Target, an acyl carrier protein from Bacteroidota: MEIKEFIEKFAEIFDETDASTLTPETKFREIDEWSSISALGVIALADEEFDVELSGSELRQVNTIQELYNLISSK

Starting antibody Fv: VH: EVHLVESGGALVKPGGSLKLSCAASGFTGDIFLMSWVRQTPDKRLEWVATISDDGDEIYYPDSVKGQFTISRDNAKNTLYLQMSSLKSEDTAMYYCSISSIYAFGYWGQGTSVTVSS VL: DVLMTQTPLSLPVSLGDQASISCKSSQSLNKSYGKFFFEWYLQKPGQSPKLLVYKISNLFSGVPDRFSGSGSGTDFTLKISRVEAEDLGTYYCFQWKYVPFAFGGGTKLEIK

Predicted structure:
Amino acid sequence: MEIKEFIEKFAEIFDETDASTLTPETKFREIDEWSSISALGVIALADEEFDVELSGSELRQVNTIQELYNLISSK
Amino acid sequence: EVHLVESGGALVKPGGSLKLSCAASGFTGDIFLMSWVRQTPDKRLEWVATISDDGDEIYYPDSVKGQFTISRDNAKNTLYLQMSSLKSEDTAMYYCSISSIYAFGYWGQGTSVTVSS
Amino acid sequence: DVLMTQTPLSLPVSLGDQASISCKSSQSLNKSYGKFFFEWYLQKPGQSPKLLVYKISNLFSGVPDRFSGSGSGTDFTLKISRVEAEDLGTYYCFQWKYVPFAFGGGTKLEIK
């Protein structure tokens, strides 16, 4: 999966945030809709789209969408 | 083995205060959310408070916002619920519950709170 | 707020019957990976609630395969293929995608 497609899938975690507002450099915790529930949404995305078990501690190690993509892809 | 034990439930008068505790042990995986859920005498379950693993996010329904305060002590692995200005409608069995990956799979046995004159 | 409506309120059965319990949410849970935040619980008399099903259809550890969960969007179903005495109690659906988190009102499974 390419980074552009990943950003489309990542935006699906949110009800109101559109993929067009996001870039690989976006710090995802700074997205207005971001919350602890969104963090669980990222774990759900990793499971559903990549068949990857992402831990909360692993998620804390990354801050940008690009870093998240790299982490999930390396697993 | 995961084990949750609630305590601090009592009979209190309207307007009173009470602090509930939930001691947690036996966890080997990630904890995402810790919650208090109450069951009223008519057997309805009502979510009343949640705190995130790092403590940064706290959620309440409007029905208890400003009345209840959830907190945690990670060193003691203990969850708290501070209740104030108690009303008869707060009479319930109070459960703590902890999410571990996609579900609130761990529940205590509950502690009983009765608010009565 | 997302309201969770269960039907029926009471479900009388004979042992060995198939049972089906409905839960309807006031908002769709398809968006934002909402299906990951839908659960079924059983509360037996005198006990705390116990998780049966998470992620709509995944059986929790130790739950027998006569239980199955299904649904999408706003409509969710829990089925028991052959009711046993240990299955009696009150069943609750639950969503925790959207604050406030919400339980259904419960369905009491009881002997006719």

The binding site is mostly helical. Target I37, L40, I43 and A44 form a hydrophobic patch, bordered by acidic E12, D15, D47, E48 and E49. Numbering is sequential along each chain, not by an antibody convention. All structures and effects on binding are computed, not measured. Each candidate is built on the working design, the best so far.

## Candidate 1

Heavy-chain Y102F + light-chain K31S alters a tyrosine lying against target I43, A44 and D47 and a lysine hydrogen-bonded to the target D15 backbone. Set against the working design, its predicted binding is inferior. Heavy-chain F102 keeps no stable contact, and light-chain S31 only grazes target E12. Either loss could be responsible.

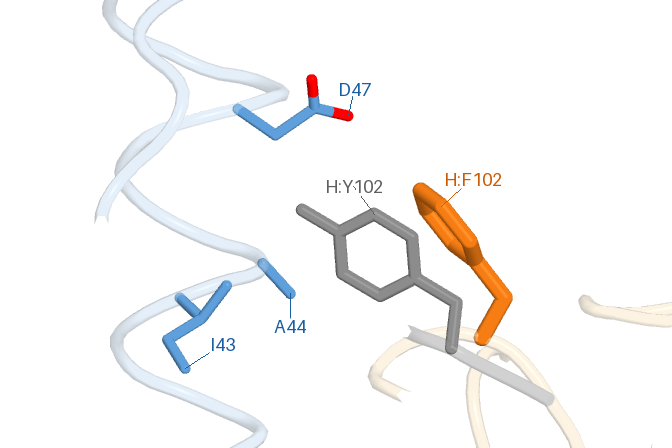
Heavy-chain Y102F near target I43, A44 and D47, with the old side chain gray, the new one orange and target residues blue. These views use one predicted model apiece and draw its polar contacts as dashes; some don't hold up in repeat predictions, and the text doesn't count them.

## Candidate 2

Heavy-chain L33T + light-chain S32H replaces a leucine touching target L40 and a serine hydrogen-bonded to target E12, I13 and D15. Grafting on these mutations greatly loosens the predicted grip. The threonine loses target L40, while the histidine bonds to the target E12 backbone but no longer to I13 or D15. Lost hydrophobic contact and lost hydrogen bonds may both contribute.

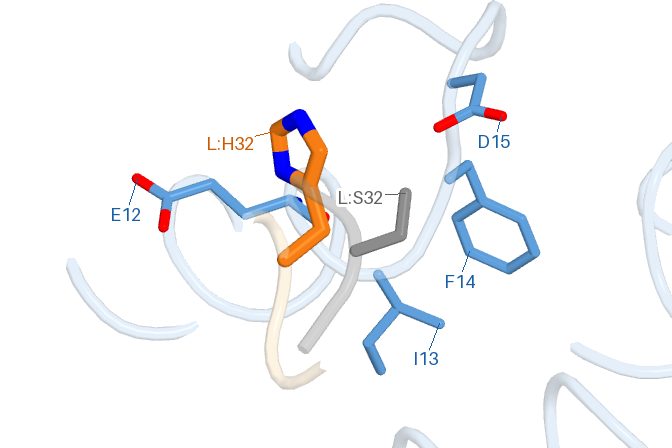
Light-chain S32H beside target E12, I13, F14 and D15.

## Candidate 3

Heavy-chain L33F + light-chain F36L changes the same leucine and a phenylalanine resting on target A44 and E48. Predicted affinity stands below that of the working design. Heavy-chain F33 touches target S36, I37 and L40, but light-chain L36 retains only A44, and contacts with target D47 disappear elsewhere. Losses along the acidic edge may outweigh the added packing.

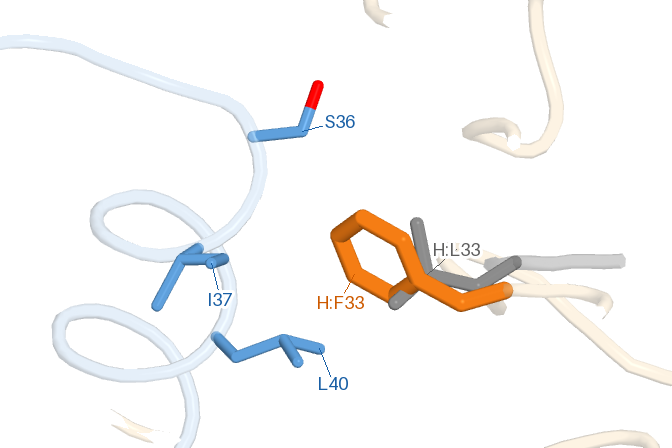
Heavy-chain L33F beside target S36, I37 and L40.

## Candidate 4

Light-chain K35N + Y98H exchanges a lysine salt-bridged to target E48 and a tyrosine hydrogen-bonded to target D15. The target is predicted to be bound less well than by the working design. The asparagine makes no lasting contact and the histidine scarcely reaches D15, suggesting that both are too short for these carboxylates.

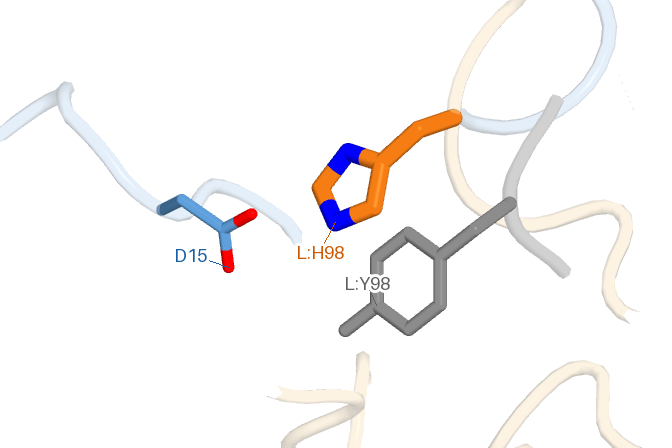
Light-chain Y98H near target D15.

## Candidate 5

Light-chain K31R + K97L replaces the lysine at target D15 and another that brushes target I13 and I37. The predicted outcome for binding is essentially no change. The arginine bonds to the target I13 backbone and lies along I13, F14 and D15, while the leucine remains peripheral. Gains and losses nearby may cancel, and the working design is retained.

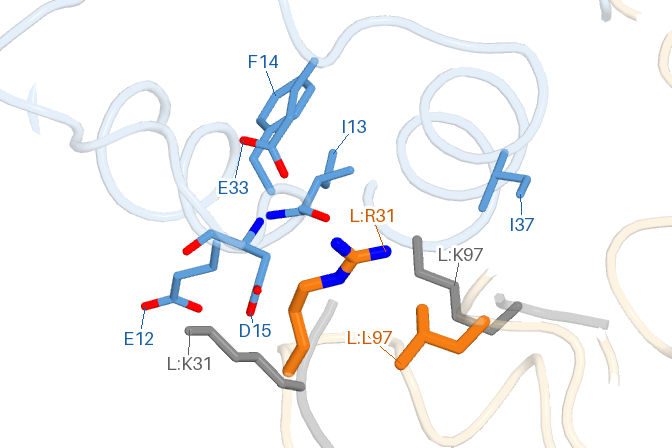
Light-chain K31R + K97L near target I13, F14, D15 and I37.

## Candidate 6

Light-chain S32R acts alone on the serine bonded to target E12, I13 and D15. Predicted engagement of the target wanes. The arginine forms salt bridges with target E12 and E49, but approaches positively charged target K9 and gives up the serine's hydrogen bonds. A small residue seems to suit this close approach to the backbone better than a bulky, charged one.

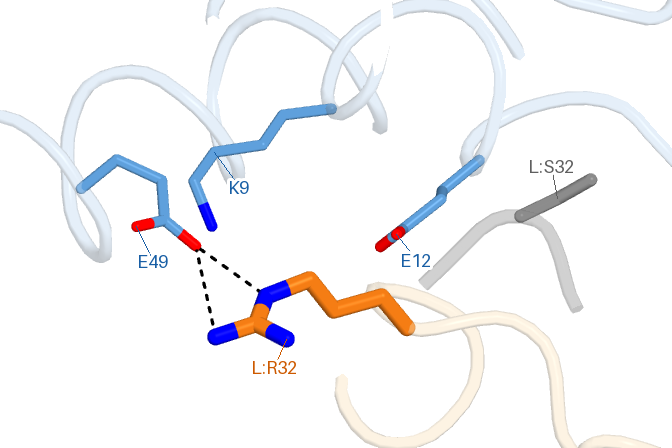
Light-chain S32R near target K9, E12 and E49, with the old binder laid onto the new pose.

## Candidate 7

Heavy-chain D30L removes an aspartate hydrogen-bonded to the target G56 backbone. Against the working design, modelled binding is inferior. Leucine cannot form that side-chain bond and finds no stable contact. A new salt bridge between heavy-chain D53 and target R60 apparently does not compensate.

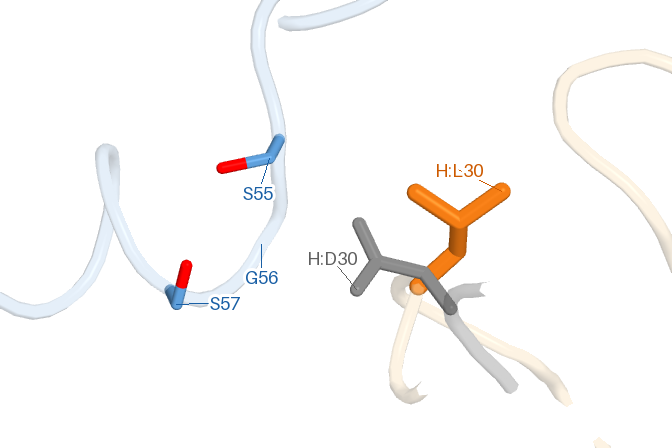
Heavy-chain D30L near target S55, G56 and S57.

## Candidate 8

Heavy-chain I31L changes a CDR-H1 residue with no consistent target contact. Grafting it on improves the predicted grip. The leucine settles against target A39, L40, I43 and G56. It is the same size as isoleucine but branches farther from the backbone, which probably lets it fit the hydrophobic patch. This becomes the working design.

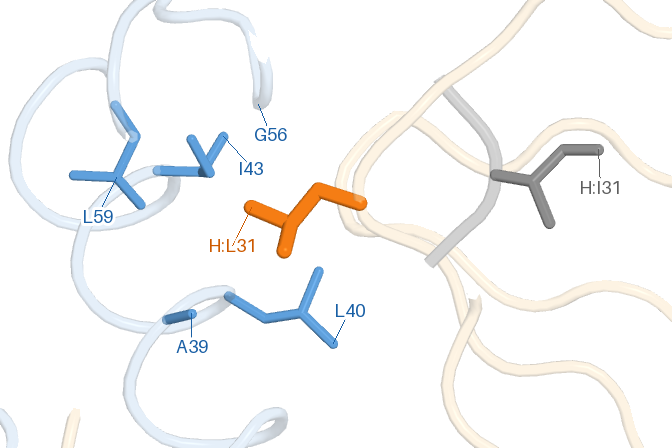
Heavy-chain I31L among target A39, L40, I43, G56 and L59, with the old binder laid onto the new pose.

## Candidate 9

Light-chain F37V shrinks a residue packed against target I37 and L40. Predicted affinity falls far below that of the working design. The valine reaches neither, and light-chain S32 and K35 lose their bonds to target E12 and E48. The ring probably both covers the patch and positions the rest of CDR-L1.

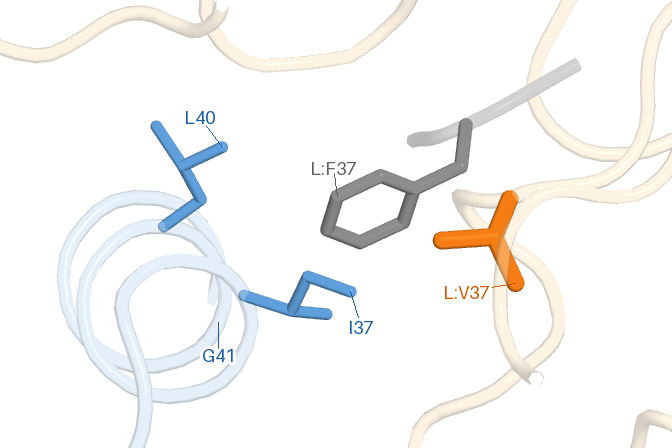
Light-chain F37V near target I37, L40 and G41.

## Candidate 10

Light-chain S32R + Y33I replaces the hydrogen-bonding serine and a tyrosine that contacts target E12, I13, A44, L45 and E48 and bonds to E49. The target is expected to be bound much less well. The arginine pairs with target E49, while the isoleucine keeps only the hydrophobic contacts with target I13, A44 and L45. Since S32R is unfavorable alone, the tyrosine's share is uncertain.

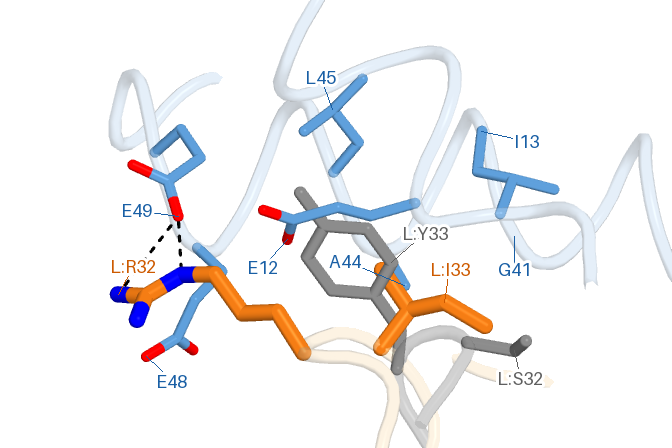
Light-chain S32R + Y33I near target E12, I13, A44, L45 and E49.

## Candidate 11

Light-chain W96L replaces a CDR-L3 tryptophan resting on target L40. The predicted outcome is a steep decline in binding. The leucine makes no stable contact, light-chain F37 loses target I37, and light-chain S32 loses its bond to target D15. The large ring likely supports its neighbors as well as touching the target.

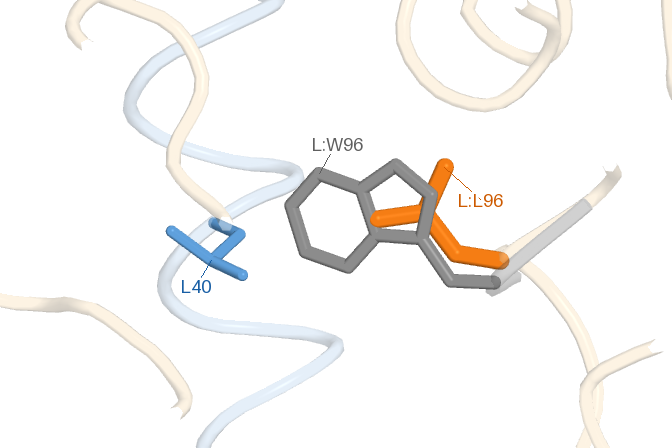
Light-chain W96L near target L40.

## Candidate 12

Heavy-chain I101F enlarges a CDR-H3 residue that now touches target L40 and I43. Modelled engagement persists about unchanged. The phenylalanine lies against target I43, A44 and D47, apparently trading one contact surface for a comparable one. The working design keeps isoleucine.

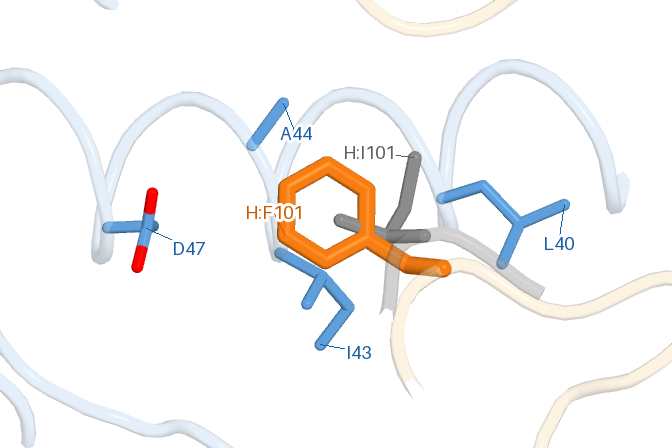
Heavy-chain I101F beside target L40, I43, A44 and D47.

## Candidate 13

Light-chain Y33D + K55H changes the tyrosine bonded to target E49 and a lysine now salt-bridged to target D47 and E48. Predicted binding is inferior to that of the working design. The aspartate loses the ring's packing and sits near like-charged target E12, and neighboring light-chain S32 loses its hydrogen bonds. The histidine bonds to target E48 without a salt bridge. Both mutations plausibly worsen the charge match.

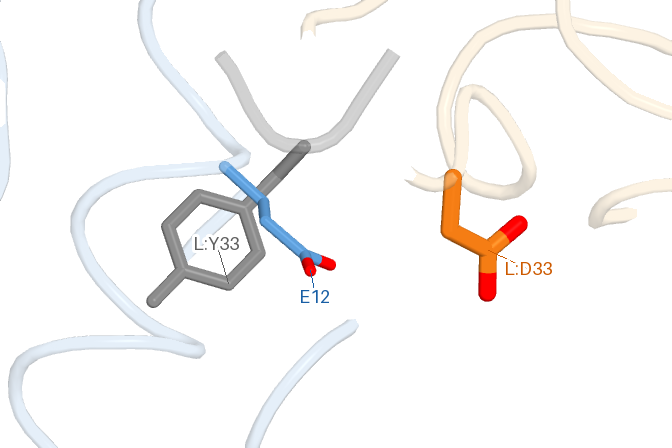
Light-chain Y33D near target E12, with the old binder laid onto the new pose.

## Candidate 14

Heavy-chain Y59P + light-chain Y33G replaces a tyrosine skimming target S35, S36 and I37, along with the extensively packed CDR-L1 tyrosine. These mutations loosen the predicted grip. The proline has no stable contact, and the glycine offers only backbone hydrogen bonding to target E48. Lost aromatic packing is a likely cause, though neither mutation is isolated.

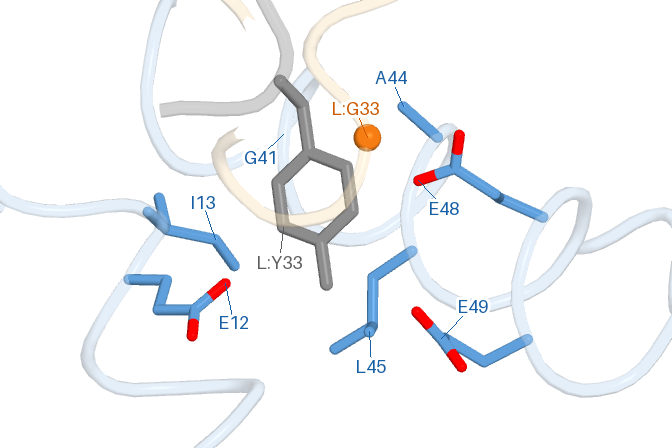
Light-chain Y33G near target E12, I13, A44, L45, E48 and E49.

## Candidate 15

Light-chain F36Y + K97R alters a phenylalanine now lying on target A44, D47 and E48 and the lysine brushing target I13 and I37. Predicted affinity stands above that of the working design. The tyrosine preserves the packing and adds hydrogen bonds to target D47 and E48. The arginine bonds to the target I13 backbone and rests on I37. Either or both may explain the gain, and both are kept.

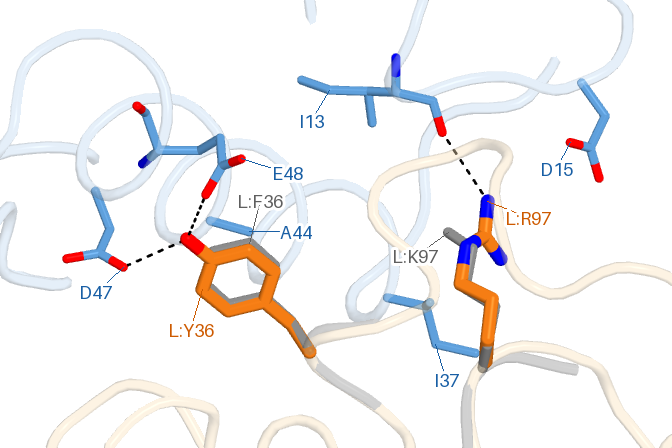
Light-chain F36Y + K97R near target I13, I37, A44, D47 and E48.

## What the predictions favor

The best design carries heavy-chain I31L and light-chain F36Y + K97R. Its interface is modelled with confidence, and it is predicted to bind far better than the starting Fv.

Final sequence: VH: EVHLVESGGALVKPGGSLKLSCAASGFTGDLFLMSWVRQTPDKRLEWVATISDDGDEIYYPDSVKGQFTISRDNAKNTLYLQMSSLKSEDTAMYYCSISSIYAFGYWGQGTSVTVSS VL: DVLMTQTPLSLPVSLGDQASISCKSSQSLNKSYGKYFFEWYLQKPGQSPKLLVYKISNLFSGVPDRFSGSGSGTDFTLKISRVEAEDLGTYYCFQWRYVPFAFGGGTKLEIK

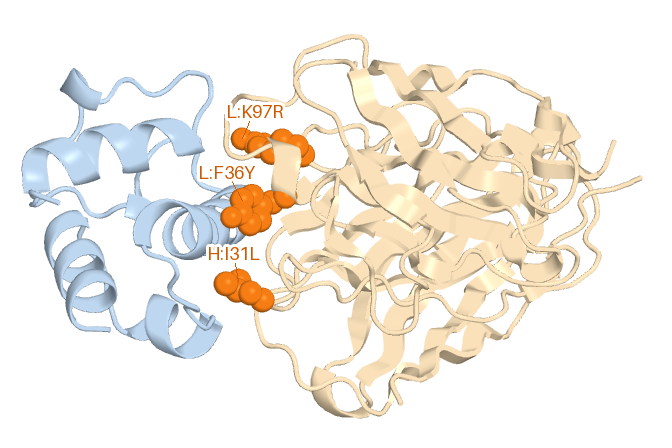
The final complex, with the target pale blue, the binder pale orange and side chains that differ from the start as orange spheres.

The predictions favor close hydrophobic coverage around target L40, with leucine at heavy-chain 31 and large aromatics at light-chain 37 and 96. Heavy-chain 101 accepts isoleucine or phenylalanine. At the polar margins, they favor a small hydrogen-bonding serine at light-chain 32 and aspartate at heavy-chain 30.

Paired mutations give less certain support for leucine at heavy-chain 33, tyrosines at heavy-chain 102 and light-chain 33, 36 and 98, lysines at light-chain 35 and 55, and arginine at light-chain 97. The light-chain tyrosines combine packing with hydrogen bonds to the target's acidic rim, and the lysines supply opposite charge. The predictions argue against shrinking the central aromatics, crowding light-chain 32 even for a salt bridge, making heavy-chain 30 hydrophobic, or placing negative charge beside target E12.